Editing a nanobody against a DUF1841 protein

The target was a DUF1841 domain-containing protein from Leptospirillum: MNLFDRENQWRFSSIAQRKKVGPLEGEDQSIAELMDLHPELEPFWALGEGSASPQEVDGGIVNPFVHLMFHLQVQNQIEKEYPPEVKMAFLRLVEQGLSDHDALHAIIGVFADIAFRATRRAQTFDETEYVSSLSRLTVG

The starting nanobody, numbered sequentially like the target rather than by an antibody scheme: EVQLVESGGGLVQAGGSLRLSCAASGSGVRLDFVGWYRQAPGKQRVVVASIFSSGSTIYSNSVKGRFTISRDNAKNTVYLQMNSLKPEDTAVYYCWLDDGLGGFYWGQGTQVTVSS

Computed backbone of the complex, before any changes:
Amino acid sequence: MNLFDRENQWRFSSIAQRKKVGPLEGEDQSIAELMDLHPELEPFWALGEGSASPQEVDGGIVNPFVHLMFHLQVQNQIEKEYPPEVKMAFLRLVEQGLSDHDALHAIIGVFADIAFRATRRAQTFDETEYVSSLSRLTVG
Amino acid sequence: EVQLVESGGGLVQAGGSLRLSCAASGSGVRLDFVGWYRQAPGKQRVVVASIFSSGSTIYSNSVKGRFTISRDNAKNTVYLQMNSLKPEDTAVYYCWLDDGLGGFYWGQGTQVTVSS
């Protein structure tokens, strides 16, 4: 899935509006639930495609759709247990004292760093680096 | 837009200490998830430590017990206290920020060199 796909950006804006009217179905309902876990992002969904373009500024990327996509990717990895090291890291971090939310964001941070580097270098995502990095995390 | 300014790097003898600072500035700055990455010569960039808005912290196993991450919300600043430094801690250290609003930011890095 292309993280910057305009079709996905339109889909997320549509879901954000439709979730206010009633329940959604299938994957759209799952996305709506993730949006509800991140109420701080609600203003961004209303901006639509005009604000959804990824912007690289002063060493960062600002795009709420990319943030949501990383959530979906990591939650899918945990649900599918693939790579199995992702669920193992999630469970270990929660056992060590992180909330589910913070444990997910710890994993998303590792995933995002590797994904952005791969995209900038036109390289494939380094799964070995990903799982190795996760194995080294511990709650302080 | 958010800007991250790192400081505190330098040359230090093994066993010594350094304190890195990362000051965040800009309109609407939020320090929701902040931390430090490092990249040693010829190696992958890896997480060193992170601090969440909840106050929870995580560390790489290689630095746990020697490094302490902390934050000063009044100054929008994150610190990394590095004690008992080893030559393998030699790297460029990068501050990073997830503002919780869809923004991910990285600083330009500060060099830390630990001599034996």

All structures and binding effects described here were computed, and however reasonable they look, they are not measurements.

The first variant changed the binder's Asp98 to Arg, in CDR3, and was far inferior by the score. The aspartate had only grazed target His67 and His105, and with arginine the nanobody could not be placed reliably. A longer side chain of opposite charge may not have fitted beside these helical residues.

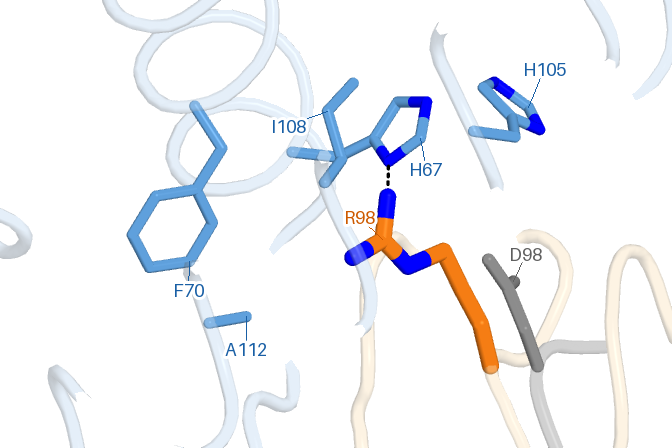
Asp98 to Arg near target His67, Phe70 and His105, with the old side chain gray, the new one orange and target residues blue. Each close-up shows one of several predicted models, with close polar atoms joined by dashes; the text goes by what most predictions agree on, which may be fewer bonds.

Ser56 to Phe and Tyr59 to Asn, made together in CDR2, were predicted to be severely damaging. Ser56 had lain at the fringe of target Leu98 and Asp102, while Tyr59 rested against target Gly140 and shared a backbone hydrogen bond with Thr138. The variant had no dependable binding mode, and either the added ring or the removed one could have been responsible.

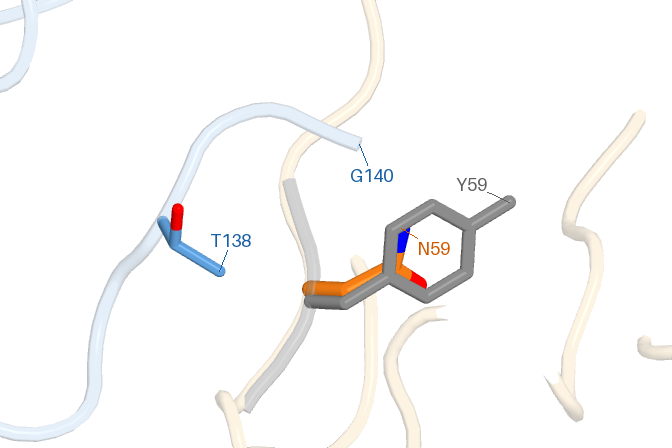
Tyr59 to Asn, with target Thr138 and Gly140.

With Phe52 to Lys, also in CDR2, the modelled interface deteriorated sharply. The ring had covered target Leu98, Asp102 and Ala106. Lysine might have paired with that aspartate, but no convincing complex emerged, suggesting that the patch needed a nonpolar face more than a complementary charge.

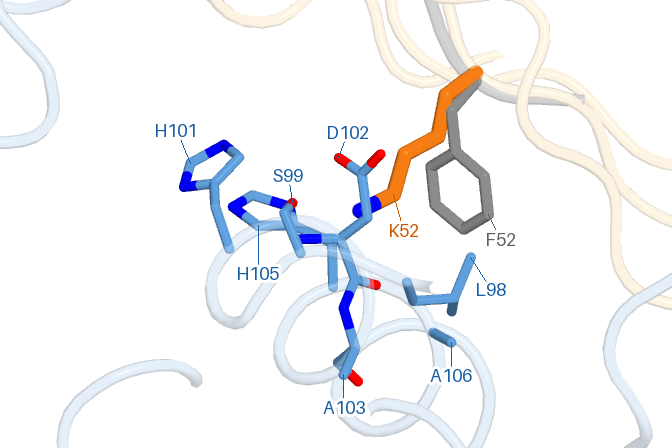
Phe52 to Lys, overlaid on the parent's pose, with target Leu98, Asp102, His105 and Ala106.

Phe52 to Tyr was inferior by the score. It kept the ring and added only a hydroxyl, yet the snug contact with the same target patch gave way to an uncertain placement. Perhaps there was no room, or no partner, for a polar tip.

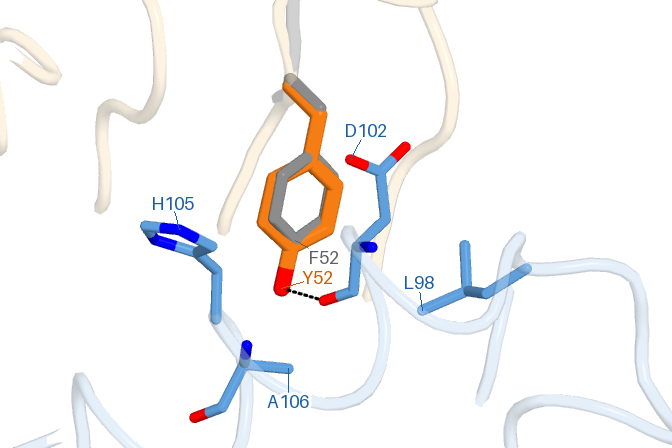
Phe52 to Tyr, with target Leu98, Asp102, His105 and Ala106.

Gly100 to Gln, in CDR3, was predicted to be advantageous and became the parent. Glycine had merely brushed target Leu41. Glutamine reached across to hydrogen-bond with target His101 and lie against His105, while binder Trp96 gained contact with target Gly109. The new side chain seemed to fill unused space, its amide suiting the polar histidines.

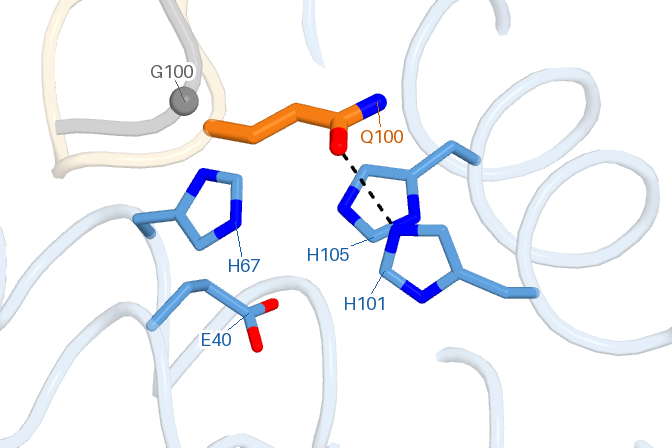
Gly100 to Gln, with target Glu40, His67, His101 and His105.

Phe52 to Tyr, repeated on this parent, was far inferior by the score. Phenylalanine had still been seated on target Leu98, Asp102 and Ala106, and tyrosine again left the binding mode unresolved. This strengthened the inference that the site disliked a polar group.

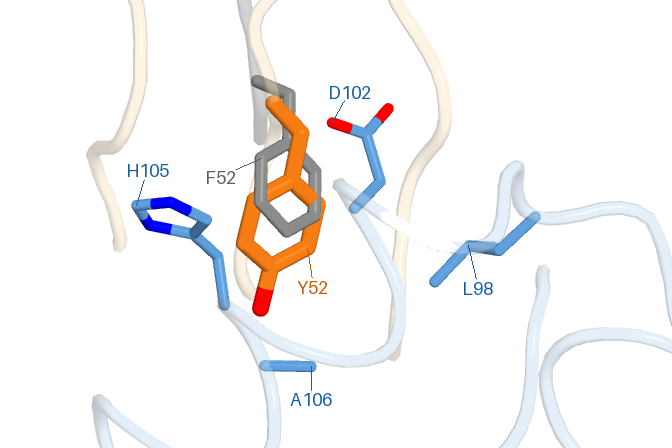
Phe52 to Tyr in the Gln100 background, with target Leu98, Asp102, His105 and Ala106.

When Leu101 to Met was combined with Gly102 to Trp in CDR3, the modelled interface deteriorated. Leucine's contact with target Glu40 was replaced by methionine's faint one with Phe44. Gly102 had formed a backbone hydrogen bond with target Asn63, whereas tryptophan only skimmed Val62 and Asn63. Binder Gln100 also lost its bond to target His101. The loop had probably shifted, though neither edit could be blamed separately.

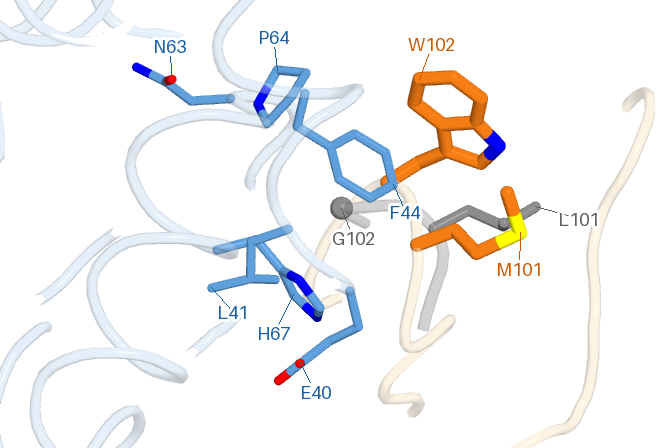
Leu101 to Met and Gly102 to Trp, with target Glu40, Leu41, Phe44 and Asn63.

Leu101 to Arg was superior by the score and was carried forward. Like leucine, arginine lay against target Glu40. A positive charge plausibly suited that acidic neighbour, although no salt bridge appeared. Elsewhere, binder Gln44 gained a hydrogen bond to target Arg121, and binder Ile58 exchanged target Val139 for Ala106 and Leu137. The Gln100 bond to target His101 disappeared, so that bond was apparently dispensable.

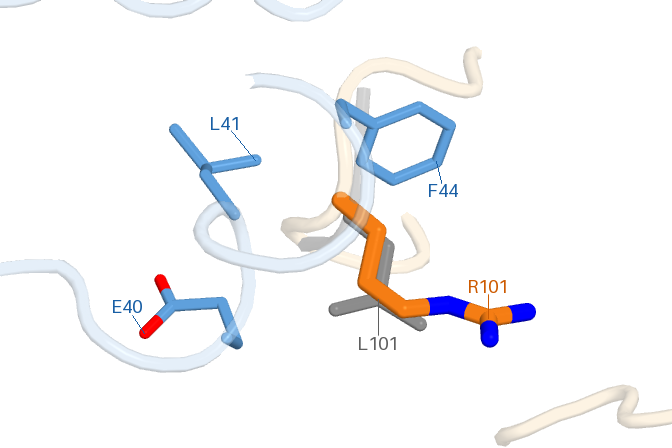
Leu101 to Arg, with target Glu40, Leu41 and Phe44.

Gly102 to Leu was predicted to be damaging. Leucine met target Phe44, and binder Gln100 and Phe104 picked up target His67 and Ile108, respectively. However, the glycine's backbone bond to target Asn63 was lost, as was binder Gln44's bond to target Arg121. Taken with the tryptophan variant, this suggested that the loop needed glycine's small size or flexibility more than extra hydrophobic contact.

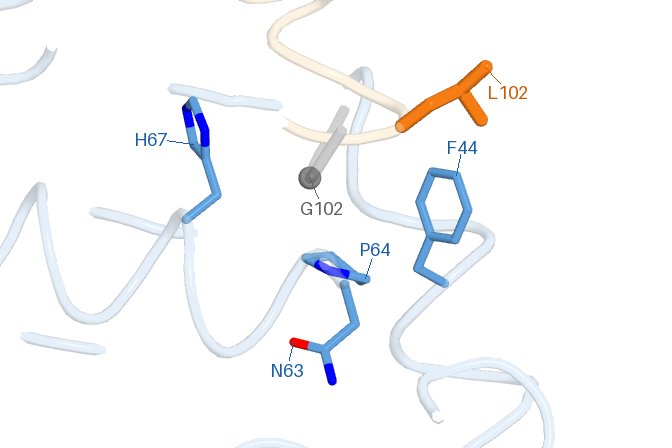
Gly102 to Leu, with target Phe44, Asn63, Pro64 and His67.

Phe33 to Tyr, in CDR1, was predicted to be tolerated, with no clear gain, and the parent stayed. Both rings rested on target His105 and Ala106, so a hydroxyl seemed acceptable here, unlike at binder position 52. Binder Gln44 and Arg45 lost hydrogen bonds to target Arg121 and Arg117, and binder Tyr105 left target Val62, at little apparent cost.

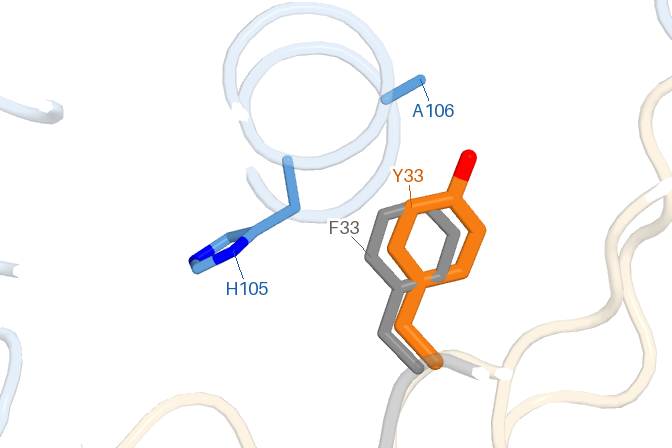
Phe33 to Tyr, with target His105 and Ala106.

Thr57 to His, in CDR2, was inferior by the score. Both residues made the same backbone hydrogen bond with target Gly140, and binder Ile58 regained target Val139. Farther away, the framework lost the bonds from Gln44, Arg45 and Trp106 to target Arg121, Arg117 and Gly59. The local contacts did not explain the decline.

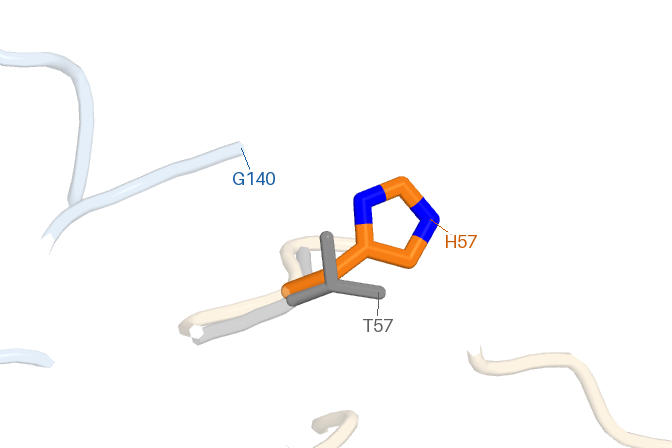
Thr57 to His, with target Gly140.

Pairing Tyr59 to Gln with Arg101 to Trp made the modelled interface deteriorate greatly. Tyr59 had held the target's end at Thr138 and Gly140, and Arg101 had lain beside target Glu40. No trustworthy arrangement remained. Losing the tyrosine ring, or putting a bulky neutral ring beside the acid, might each have contributed.

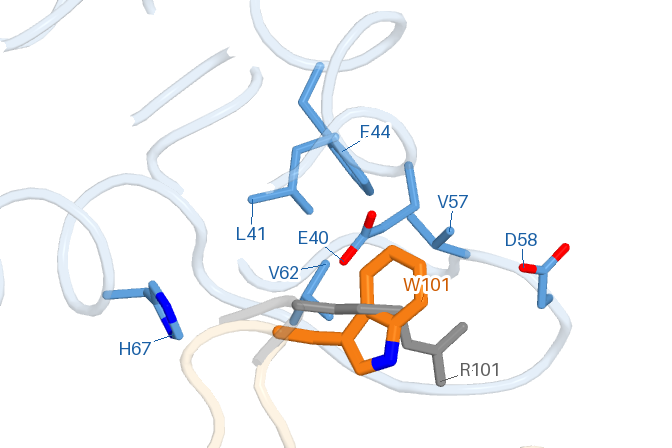
Arg101 to Trp, with target Glu40, Leu41, Phe44 and Val62.

With Phe33 to Gln in CDR1 and Tyr105 to Ile in CDR3, the modelled interface improved, and both edits entered the parent. Yet each site lost contact: Gln33 only grazed target His105 and Ala106, where the ring had rested, and Ile105 gave up target Val62 without finding a steady partner. Meanwhile, binder Ile58 reached target Val139, the Gln100 backbone bonded to target His67, and Arg101 met target Leu41. Backbone bonds from binder Arg45, Gly102 and Trp106 vanished. Removing the rings may have let the loops settle differently, but neither edit could be credited alone.

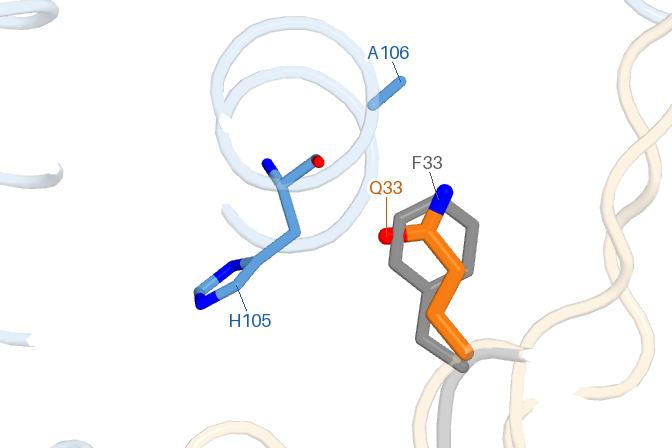
Phe33 to Gln, with target His105 and Ala106.

Ile58 to Tyr, in CDR2, was predicted to be very damaging. Isoleucine had nestled among target Leu98, Leu137, Thr138 and Val139, and with tyrosine the complex could not be modelled with any certainty. This largely hydrophobic niche probably suited a compact branched side chain better than a long ring with a polar end.

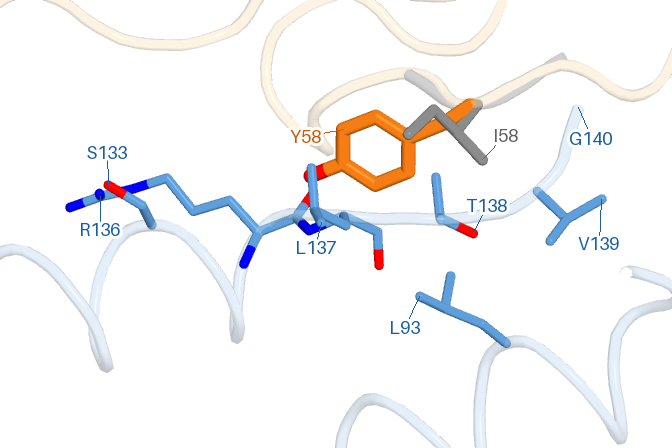
Ile58 to Tyr, overlaid on the parent's pose, with target Leu93, Leu137, Thr138 and Val139.

Ser27 to Tyr in CDR1, together with Gly103 to Arg in CDR3, was about level with the parent by the score and was not kept. Serine had hardly reached target Asp58, and tyrosine made no lasting contact. Glycine had skimmed target Ile61, while the new arginine leaned on Val62. Binder Arg101 lost that same valine, so one contact may simply have replaced another.

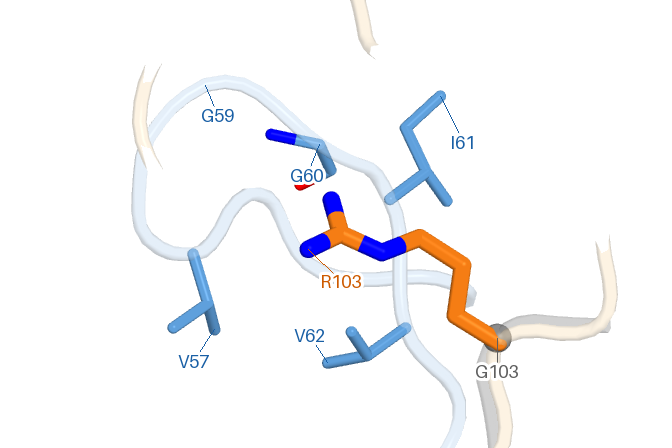
Gly103 to Arg, with target Val57, Ile61 and Val62.

Ser27 to Asn left the modelled interface about as good as before, and the parent was retained. The marginal contact with target Asp58 disappeared, as did binder Arg101's contact with target Val62 and its backbone bond to Asn63. Position 27 appeared too peripheral to matter much.

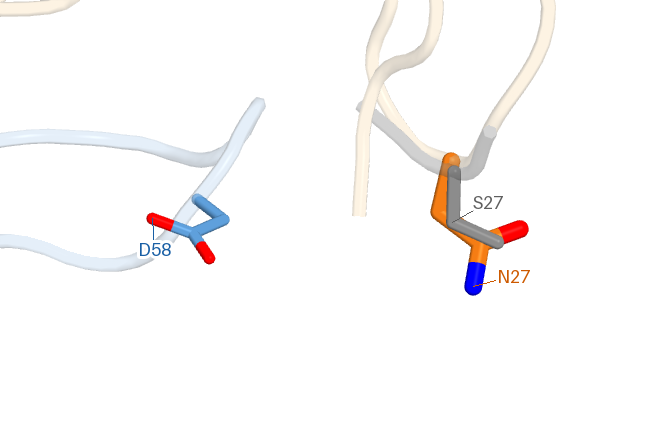
Ser27 to Asn, with target Asp58.

Tyr59 to Arg was predicted to be tolerated but did not displace the parent. Arginine preserved the backbone bond to target Thr138 and the contact with Gly140, and both it and binder Thr57 added hydrogen bonds to the Gly140 backbone. Binder Lys64, however, lost its hold on target Thr138 and Val139. The gains and losses may have cancelled, and a ring was evidently not essential here.

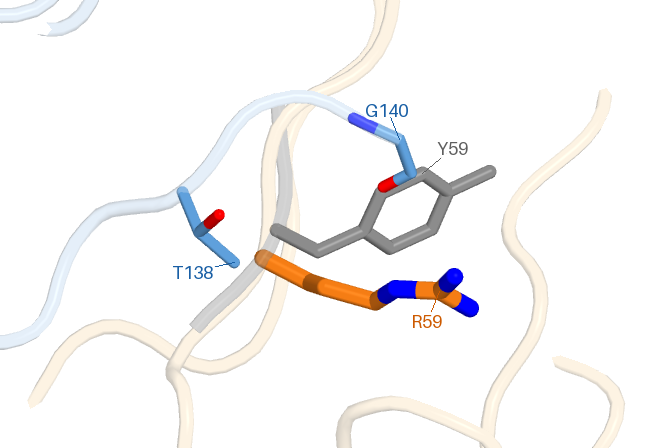
Tyr59 to Arg, with target Thr138 and Gly140.

The best design overall therefore carried Phe33 to Gln, Gly100 to Gln, Leu101 to Arg and Tyr105 to Ile. It was far superior to the start by the score, although its interface was predicted with only moderate confidence.

Its sequence was: EVQLVESGGGLVQAGGSLRLSCAASGSGVRLDQVGWYRQAPGKQRVVVASIFSSGSTIYSNSVKGRFTISRDNAKNTVYLQMNSLKPEDTAVYYCWLDDQRGGFIWGQGTQVTVSS

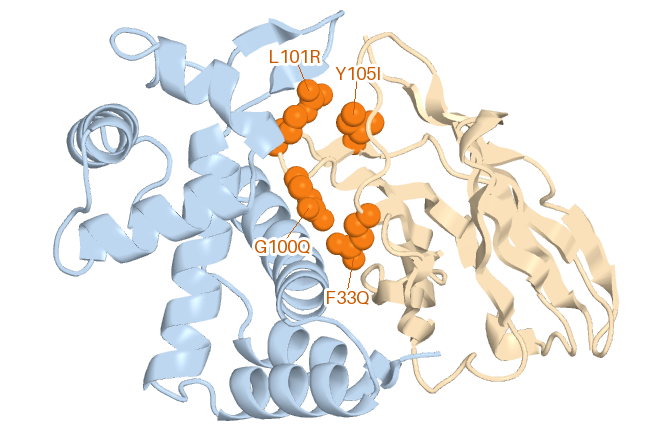
The whole final complex, with the target pale blue, the binder pale orange and the side chains that differ from the start as orange spheres.

Against this target, the predictions favored nonpolar side chains at key CDR2 positions: Phe52 over target Asp102, His105 and Ala106, and Ile58 between target Leu98 and the terminal strand. Binder Thr57, Tyr59 and Asn61 held the target's end through backbone bonds to Gly140, Thr138 and Arg136, with arginine also acceptable at 59. In CDR3, they favored glutamine at 100 beside the target's histidines, arginine at 101 near its Glu40, Leu41 and Val62, and glycine at 102. Other modelled supports were never edited, including binder Phe104 against target Phe70 and Phe116, Ser54 bonded to target Asp102, and Arg45 in a salt bridge with target Asp113.

The binder's rings at 33 and 105 could be given up together, and position 27 offered little. The predictions argued against lysine or tyrosine at 52, histidine at 57, tyrosine at 58, arginine at 98 and bulk at 102. Overall, they favored preserving the close nonpolar fit of CDR2 while giving CDR3 long polar side chains at 100 and 101, next to a flexible glycine.